# Nanobody design review: an archaeal TrmB family transcriptional regulator

Target, a TrmB family transcriptional regulator from Archaea: MSISDHAKRILRELGLTEYETRAYLSLLEKGATTASQISEHANVPYSKIYEVLNSLERKGWIETKRGRPSRYYPKSPSEALNAVRLRLEDSLKSWEQTVVSELQPLYEKREIREKPDIWILRGEFSILAKLREMLSKAKVELMIAAPTLTKALVEAFTPILISFKGSEVKALLLIGKDVNEQIIEKLNDVAEVRVRDHMFGGGVIVDGKEALLLLGEEKPTLVIWSDHMGLVKFAKDYFQYLWDSSEII

Starting nanobody (both chains are numbered sequentially, without an antibody scheme): QVQLVESGGGLVQAGGSLRLSCTASGYTSDLFLMAWYRQAPGKERELVAAILRDGGTNYADSVKGRFTISRDNTKNTVSLQMDSLKPEDTAVYYCNAESVTDEDITLNEFWGQGTQVTVSS

Folding the sequences together gives this model.
């Protein structure tokens, strides 16, 4: 088996030390064996080999059968990668909890007076990220106007609207007539849906407190986020106008 | 054309933990959402947790902080780690997956057969 320098580098990036990489590769090439043989074949100092093997076992790359002498078995790369994935996920959650608990209050202390009332958003990823954040915060009412539904919008709206079923959040969804009836029926299970022909743009209004507006019928559109109560009230009044003149399905 | 297989259900005492797993097979390339729902006797099926292809998560209020959903997009596997279980968590848990068809924007839902979770006091 020819092992590329790239594969060895990736094993190091996955968290193995140089000695651990040598030991694991030796086990893959030579098969299960004893610590002294691994030390010899992998060129790992004997004074370090037990520490290395114990670390590999803890990291999920090998398995040990105790005996006189103990024998060490490599786990398959796919099994080892699953163990790495789980450890990384656990670490990220722990780090995130610490970071949020200690640093979020500092951010919120500053944010009260430095937050702009109106942001212009650019880039599809940024717009979708903001949309997701807004939708997840809804406590009372959600108003959505979408003249067209794209795959990205359906993927963004559906999971959150489903989570509101049975909650106190009232979701109003206003969409264009070109939308597939099958998806309208699905959305009616989780929101009050109405349909109309002409809208000059789209948007989302959350709890009457913040709005994201996609202005213009053609691409690229102007995308504005605001929590300014005057702008939000104007957007809400316009949504209500469109809603009142739309068709119920 | 997509099949979902759940595993990991069972009986556990209050305060205990279980890990549910669900694997999607078939034409899985368009799955944007995988989720766990539950249905207790005499109640409607309700969302427990959902996870998007990009890792975004959503949880029912009743399970926040106790349950963790995770997803392996390479294998189309979703897992639900359930900690600090309470008797009210007793239900049949269903795996759900969804896709959206590009051409006509059609929402497709797929459901597993369900796995029983029972939490004793």
């Amino acid at each position: 088996m020819s092992i590329s320098d790239h594969a060895k580098r990736i094993l190091r990036e996955l968290g193995l030390t140089e000695y651990e990489t040598r030991a694991y590769l030796s086990l893959l090439e030579k098969g299960a064996t004893t610590a002294s043989q691994i030390s010899e074949h992998a060129n790992v100092p004997y004074s370090k080999i037990y520490e290395v093997l114990n670390s590999l076992e803890r990291k999920g790359w090998i398995e040990t059968k105790r005996g006189r002498p103990s024998r060490y078995y490599p786990k398959s790369p796919s099994e080892a990668l699953n163990a790495v994935r789980l450890r990384l996920e656990d670490s990220l959650k722990s780090w995130e909890q610490t970071v949020v608990s200690e640093l979020q209050p500092l951010y919120e202390k500053r944010e009260i007076r430095e937050k702009p009332d109106i942001w212009i958003l650019r880039g599809e990823f940024s717009i979708l990220a903001k949309l997701r954040e807004m939708l997840s915060k809804a406590k009372v009412e959600l108003m959505i106007a979408a003249p067209t539904l794209t795959k990205a919008l359906v993927e963004a709206f559906t999971p959150i609207l489903i989570s509101f079923k049975g909650s106190e959040v009232k979701a109003l969804l206003l969409i264009g007539k070109d939308v597939n009836e099958q998806i309208i029926e699905k959305l009616n299970d989780v929101a009050e849906v109405r349909v109309r022909d002409h809208m000059f743009g789209g948007g989302v209004i959350v709890d009457g407190k913040e709005a994201l507006l996609l202005l213009g019928e053609e691409k690229p559109t102007l995308v504005i986020w605001s929590d300014h109560m005057g702008l939000v009230k104007f957007a809400k009044d316009y949504f209500q106008y469109l809603w009142d003149s739309s068709e119920i399905i | 054309q997509v099949q979902l297989v759940e595993s990991g259900g069972g009986l556990v005492q209050a305060g205990g933990s279980l890990r549910l797993s669900c694997t999607a097979s078939g034409y899985t390339s368009d799955l944007f959402l995988m989720a766990w729902y539950r249905q207790a006797p005499g109640k409607e099926r309700e969302l427990v947790a959902a996870i998007l292809r990009d890792g975004g998560t959503n949880y029912a209020d009743s399970v926040k902080g106790r349950f963790t959903i995770s997803r392996d997009n390479t294998k189309n596997t979703v897992s639900l780690q359930m900690d600090s279980l309470k008797p009210e968590d007793t239900a049949v848990y269903y795996c759900n997956a969804e896709s959206v068809t590009d051409e006509d924007i059609t929402l497709n839902e797929f459901w597993g057969q369900g796995t029983q979770v029972t939490v004793s006091s």

All structures and binding effects here are computational predictions rather than observations.

## 1. Aspartate 102 to asparagine

The binder's Asp102, in CDR3, forms a salt bridge with the target's Lys151. If you change it to asparagine, predicted binding goes down sharply, and the candidate is dropped.

The model finds no reliable placement for this binder. Asparagine keeps roughly the shape of aspartate without its charge, which suggests that a negative charge near Lys151 matters.

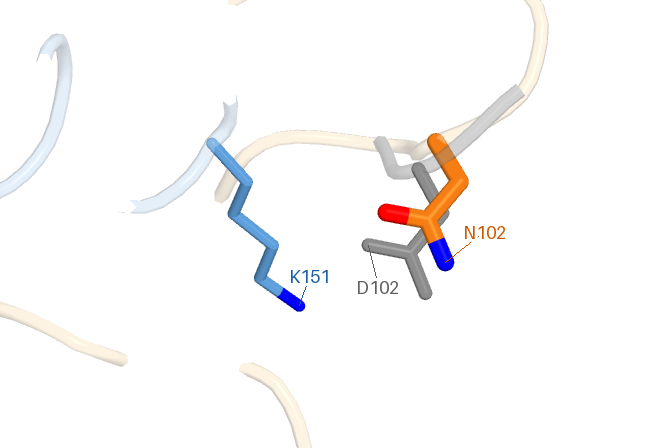
Aspartate 102 to asparagine, overlaid on the earlier pose by target Lys151, with the old side chain gray, the new one orange and target residues blue. Here and below, any dashes link polar atoms that lie close in one sampled model; the description keeps to bonds found in a majority of the models.

## 2. Aspartate 102 to tryptophan, glutamate 109 to glutamine

In CDR3, Asp102 pairs with the target's Lys151, while Glu109 lies against the target's Lys186 and forms a salt bridge with it. These mutations yield a binder predicted to grip far less firmly than the starting design, which stays in place.

No dependable pose emerges. Neutralizing both acids is a likely cause, and tryptophan's bulk may add to it, but the effects cannot be separated.

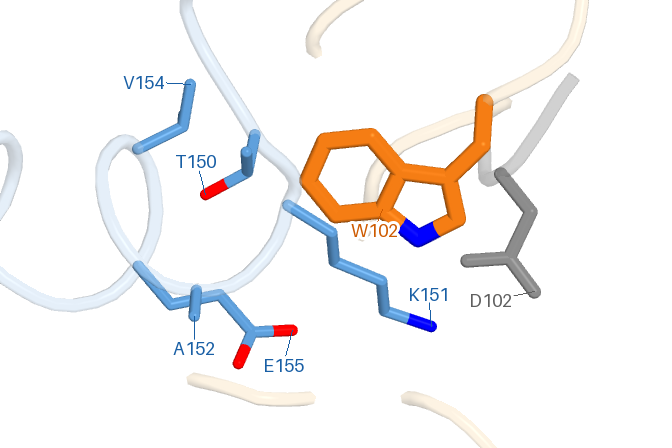
Aspartate 102 to tryptophan, overlaid on the earlier pose near target Thr150, Lys151 and Glu155.

## 3. Leucine 52 to threonine, glutamate 109 to aspartate

Leu52, in CDR2, rests on the target's Pro159, and Glu109 pairs with the target's Lys186. For this double variant, the modelled interface binds better, and both mutations are carried forward.

Thr52 still touches Pro159. Asp109 keeps the salt bridge but gives up the packing against Lys186, and the binder's Thr106 loses its hydrogen bond to the target's Asn180. Shorter side chains may seat the binder more comfortably, though the contacts show no obvious gain and neither mutation can take the credit alone.

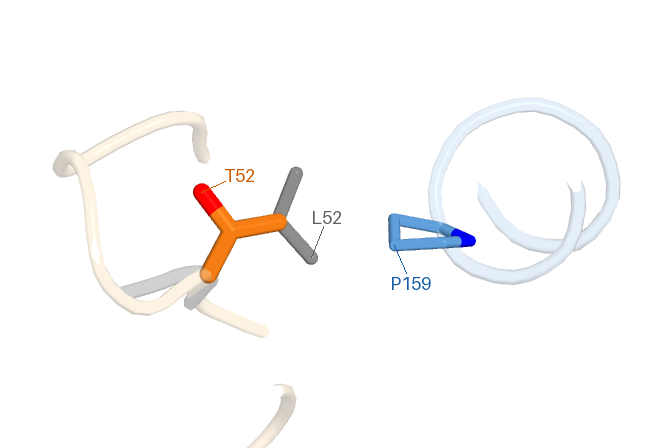
Leucine 52 to threonine beside target Pro159, with the old binder overlaid on the new pose.

## 4. Valine 100 to glutamate

Val100, in CDR3, sits against Lys151 and Val154 on a target helix. If you put glutamate here, expected binding falls steeply, so valine stays.

The complex is no longer modelled with confidence. Although a lysine is close, this spot probably needs nonpolar contact with Val154 and the lysine's carbon chain. A carboxylate would be costly to bury and might repel the target's Glu155.

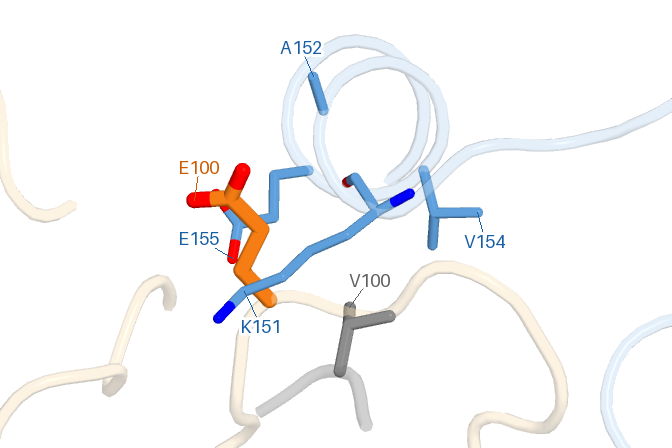
Valine 100 to glutamate, overlaid on the earlier pose near target Lys151, Val154 and Glu155.

## 5. Phenylalanine 32 to tyrosine

Phe32, in CDR1, covers Glu155, Thr158 and Pro159 on the same target helix. Tyrosine yields a binder predicted to hold the target much less firmly than the best design so far, and it is not kept.

The binding pose becomes uncertain. The only addition is a hydroxyl, so the ring probably occupies a snug site with no room or hydrogen-bond partner for a polar tip.

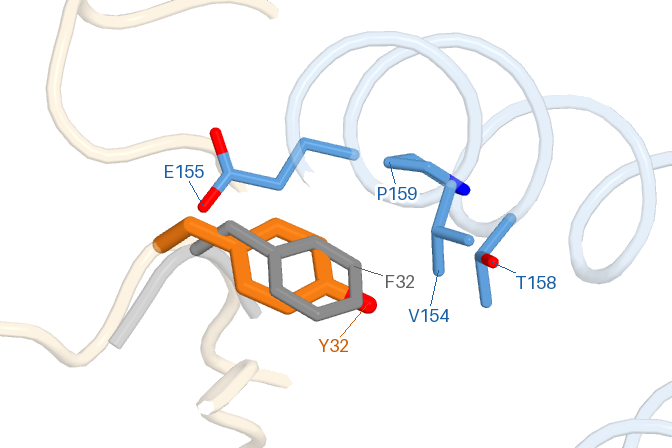
Phenylalanine 32 to tyrosine, with target Val154, Glu155, Thr158 and Pro159.

## 6. Leucine 107 to methionine

Leu107, in CDR3, nestles against Ile183 and Lys186 on another target helix, and its backbone hydrogen-bonds to the target's Gln182. For the methionine variant, the computed interface binds about the same, and leucine is retained.

Met107 preserves those contacts and also reaches the target's Thr158, while the binder's Asp102 loses its salt bridge to Lys151. The site appears to accept another sizeable hydrophobic side chain, with no net benefit.

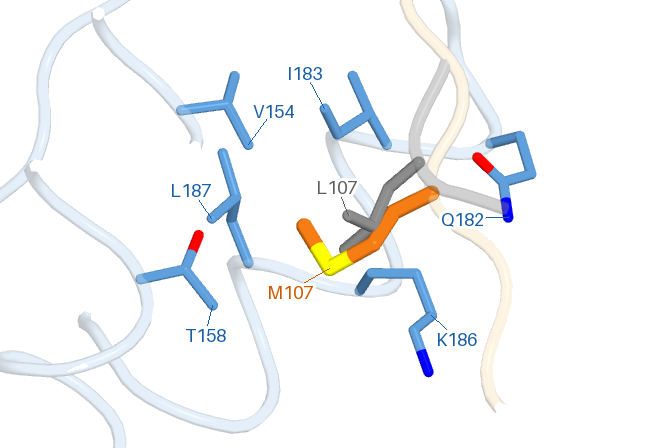
Leucine 107 to methionine, with target Thr158, Gln182, Ile183 and Lys186.

## 7. Phenylalanine 32 to tyrosine, aspartate 54 to glycine

Phe32 lies over the target's Glu155, Thr158 and Pro159, and Asp54, in CDR2, forms a salt bridge with the target's Arg132. If you make both mutations, predicted binding drops a long way, and neither is kept.

No convincing pose is found. Tyr32 has this effect by itself, so the candidate says little about Asp54, except that glycine there does not rescue the tyrosine.

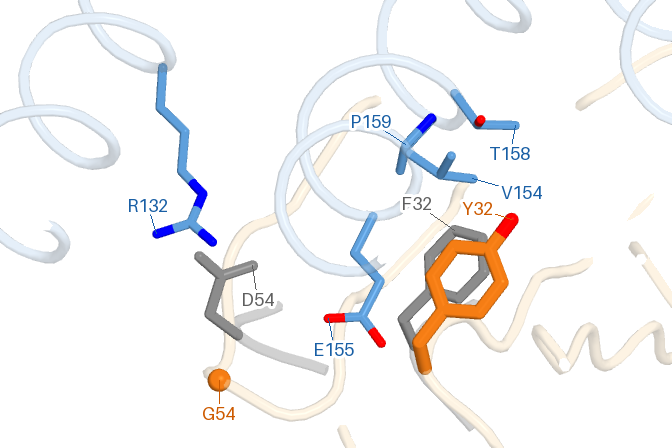
Phenylalanine 32 to tyrosine and aspartate 54 to glycine, with target Arg132, Glu155, Thr158 and Pro159.

## 8. Phenylalanine 32 to arginine, threonine 106 to valine

This candidate replaces the Phe32 ring over the target's Pro159, along with Thr106, which touches the target's Gln182 from CDR3. It yields a binder expected to grip far less firmly than the best design so far, and it is set aside.

The model cannot place it reliably. A charged, flexible arginine is probably a poor substitute for the ring, while the effect of losing the Thr106 hydroxyl is not isolated.

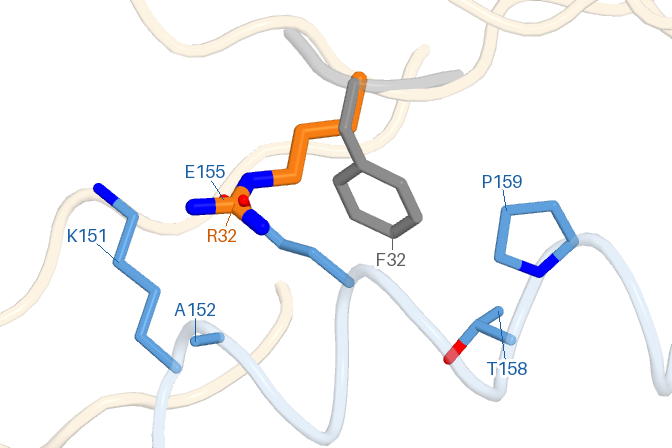
Phenylalanine 32 to arginine, overlaid on the earlier pose near target Glu155, Thr158 and Pro159.

## 9. Serine 29 to alanine, aspartate 104 to phenylalanine

Ser29, in CDR1, has no consistent contact with the target, and Asp104, in CDR3, only grazes the target's loop residue Asn180. For this variant, the predicted interface binds much worse, and both mutations are discarded.

There is no trustworthy pose, and such light contacts do not explain the loss. A change in loop shape is possible, but either mutation could be responsible.

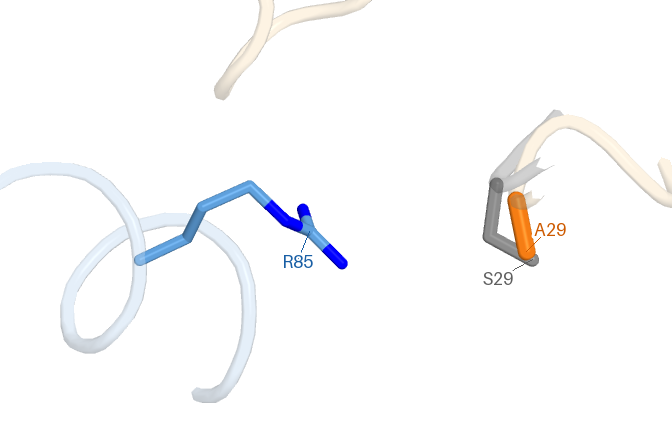
Serine 29 to alanine, overlaid on the earlier pose near target Arg85.

## 10. Aspartate 30 to glutamine, asparagine 58 to histidine

Asp30, in CDR1, forms a salt bridge with the target's Lys151, and Asn58, in CDR2, touches the target's Ser163. If you make these mutations, modelled binding goes down, so the best design so far stands.

Gln30 makes a neutral hydrogen bond to Lys151, and His58 still meets Ser163. Losing the charge pair is a plausible cause, though histidine may contribute.

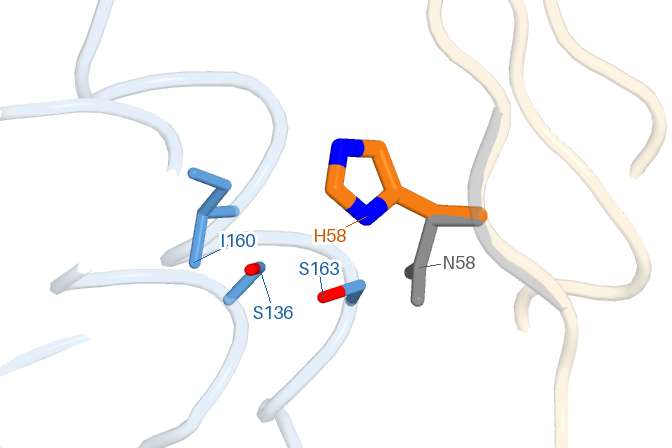
Asparagine 58 to histidine near target Ser136, Ile160 and Ser163, with the old binder overlaid on the new pose.

## 11. Aspartate 102 to glutamate, aspartate 109 to leucine

The binder's Asp102 and Asp109 form salt bridges with the target's Lys151 and Lys186, respectively. Mutating them this way yields a binder with a far weaker predicted grip than the best design so far, and it is not adopted.

Its placement is uncertain. Glutamate preserves a charge whereas leucine removes one, making position 109 the likelier cause, although this candidate alone cannot establish that.

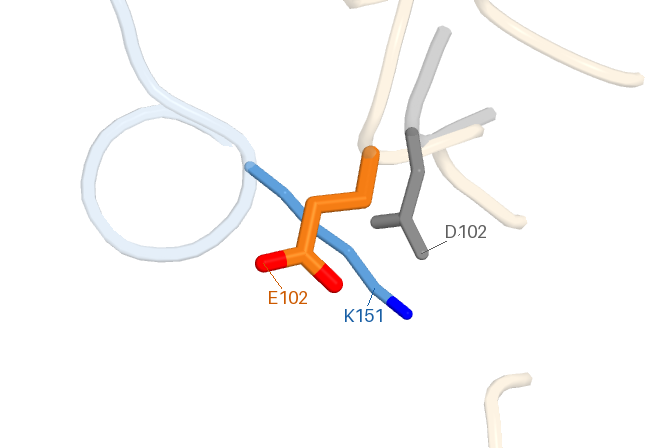
Aspartate 102 to glutamate beside target Lys151.

## 12. Threonine 52 to valine

The binder's Thr52 rests against the target's Pro159. For the valine variant, the computed interface binds worse, and threonine stays.

Val52 keeps that contact, and the binder's framework residue Leu47 now touches the target's Ser163, so the contacts do not account for the decline. Because the two side chains are similar in shape, the hydroxyl may help, perhaps by suiting a partly exposed position.

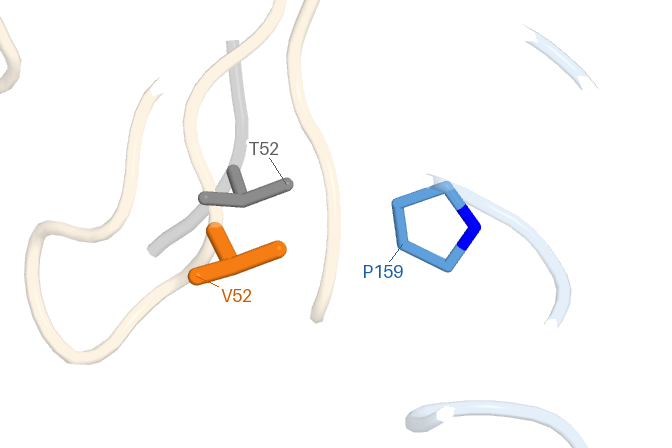
Threonine 52 to valine beside target Pro159.

## 13. Phenylalanine 32 to arginine

Here the Phe32 ring, which contacts the target's Glu155, Thr158 and Pro159, is the only thing replaced. If you substitute arginine, predicted binding goes down steeply, and phenylalanine is retained.

Again no reliable pose appears, so arginine alone is enough to explain candidate 8. A possible pairing with Glu155 does not compensate. Together with the tyrosine result, this suggests that the site favors a wholly nonpolar ring.

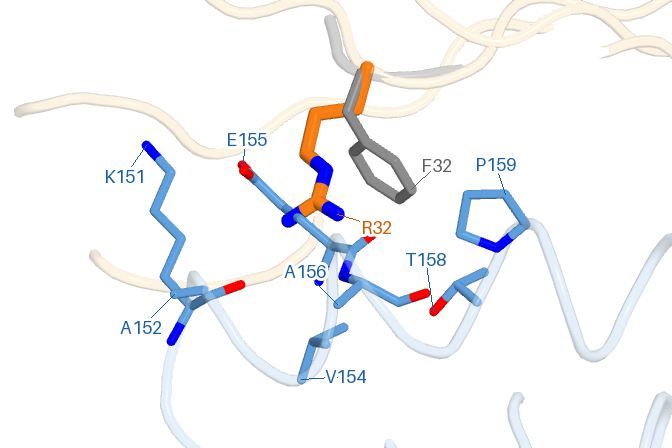
Phenylalanine 32 to arginine, overlaid on the earlier pose near target Val154, Glu155, Thr158 and Pro159.

## 14. Asparagine 58 to serine, leucine 107 to glutamine

Asn58 touches the target's Ser163, while Leu107 fits against the target's Ile183 and Lys186 and bonds to Gln182 through its backbone. The mutations yield a binder expected to hold far less firmly than the best design so far, and both are left behind.

The model settles on no clear pose. A polar amide probably suits the surface around Ile183 poorly, but a contribution from Ser58 cannot be excluded.

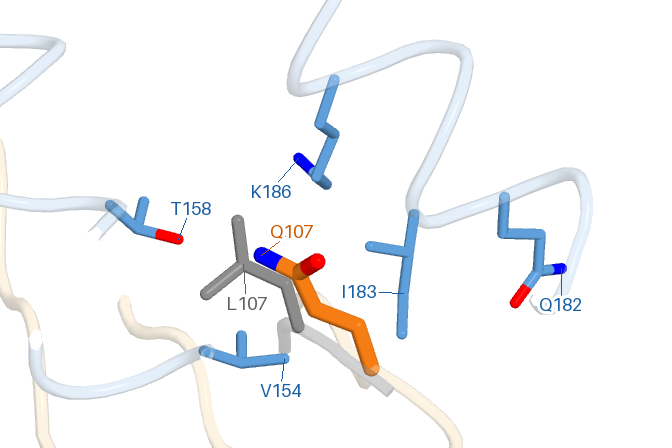
Leucine 107 to glutamine, with target Thr158, Gln182, Ile183 and Lys186.

## 15. Leucine 107 to alanine

The binder's Leu107 meets the target's Ile183 and Lys186 with its side chain, and Gln182 with its backbone. For the alanine variant, the modelled interface binds much worse, so leucine stays.

No credible pose remains. Alanine could in principle make the same backbone bond, so the likely loss is hydrophobic bulk, which methionine supplies in candidate 6.

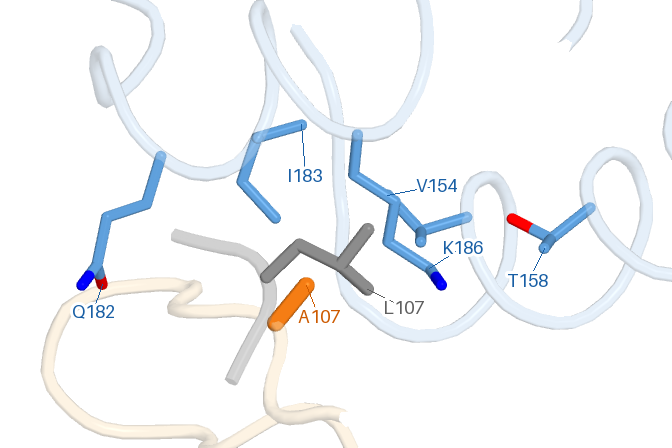
Leucine 107 to alanine, with target Val154, Thr158, Ile183 and Lys186.

## 16. Aspartate 102 to glutamate

This time only Asp102, a salt-bridge partner of the target's Lys151, is changed. If you lengthen it to glutamate, predicted binding goes up greatly, and the mutation is carried forward.

Glu102 lies against Lys151 without a defined salt bridge, and the binder's Thr106 gains contact with the target's Asn180. The extra methylene may let CDR3 settle better while keeping a negative charge near the lysine. The result also points to Leu109 as the problem in candidate 11.

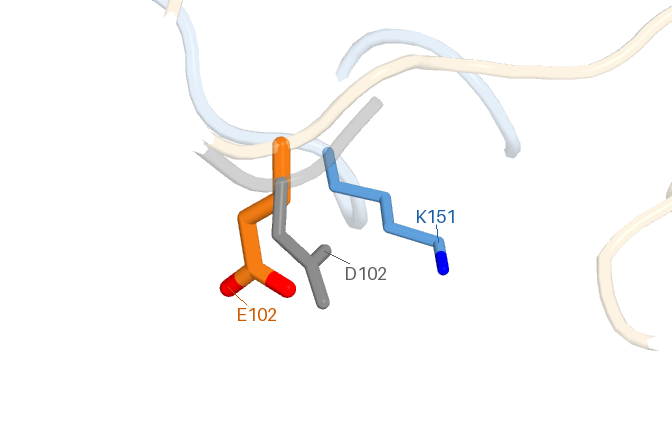
Aspartate 102 to glutamate beside target Lys151.

## 17. Glutamate 98 to tyrosine

Glu98, in CDR3, only brushes the target's Thr158 and Ile162. Tyrosine yields a binder predicted to grip more firmly than the best design so far, and it is kept.

Tyr98 packs against Ile162, a hydrophobic surface that probably suits a ring better than a carboxylate. The binder's Asp104 gains a backbone hydrogen bond to Asn180, and Leu107 reaches Thr158. Meanwhile Asn58 loses contact with the target's Ser163, and Thr106 with Asn180.

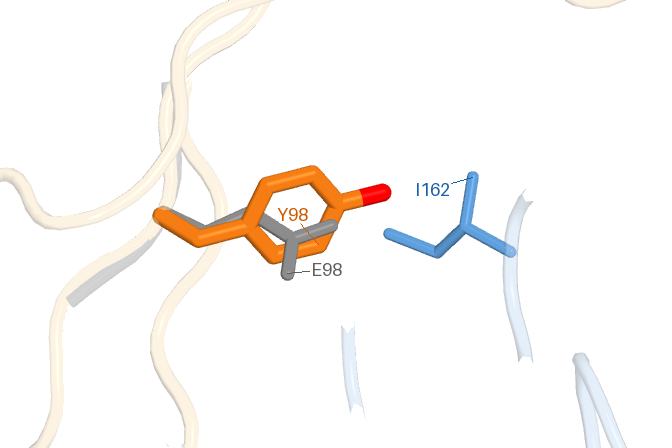
Glutamate 98 to tyrosine beside target Ile162, with the old binder overlaid on the new pose.

## The resulting design and what the target wants

Candidate 17 is the best overall, with a confidently modelled interface and far better predicted binding than the start. It carries leucine 52 to threonine, glutamate 98 to tyrosine, aspartate 102 to glutamate and glutamate 109 to aspartate.

Final nanobody: QVQLVESGGGLVQAGGSLRLSCTASGYTSDLFLMAWYRQAPGKERELVAAITRDGGTNYADSVKGRFTISRDNTKNTVSLQMDSLKPEDTAVYYCNAYSVTEEDITLNDFWGQGTQVTVSS

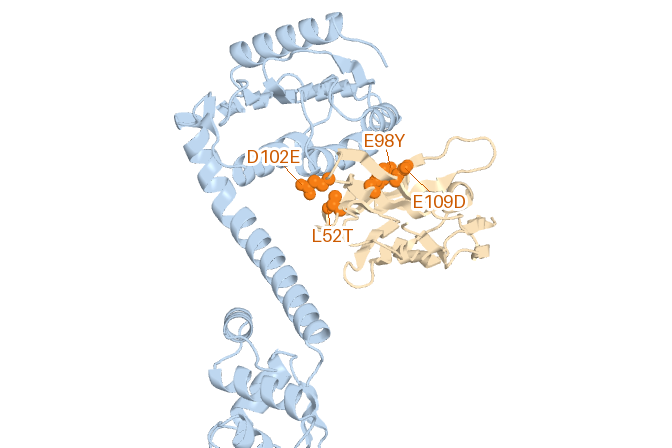
The final complex, with the target pale blue, the binder pale orange and side chains that differ from the start as orange spheres.

The predictions favor close, largely nonpolar packing along the target helix from Lys151 to Ser163. The binder supplies Val100 against Val154, Phe32 over Thr158 and Pro159, and Tyr98 against Ile162. Beside Pro159, threonine is preferred to valine at binder position 52. At the target's Ile183 and Lys186, position 107 needs a substantial hydrophobic side chain, either leucine or methionine, with its backbone bonded to Gln182.

Around this core, the predictions favor acids near the target's lysines: Asp30 and Glu102 by Lys151, and Asp109 by Lys186. The evidence is strongest at position 102, since 30 and 109 change only alongside other mutations. The binder's Arg53 pairs with the target's Glu155, and Ile105 contacts Leu149 and Thr150, but neither position is tested.

On these predictions, avoid neutralizing those acids, putting a hydroxyl or charge on the side chain at position 32, placing an acid at position 100, or trimming position 107 to alanine.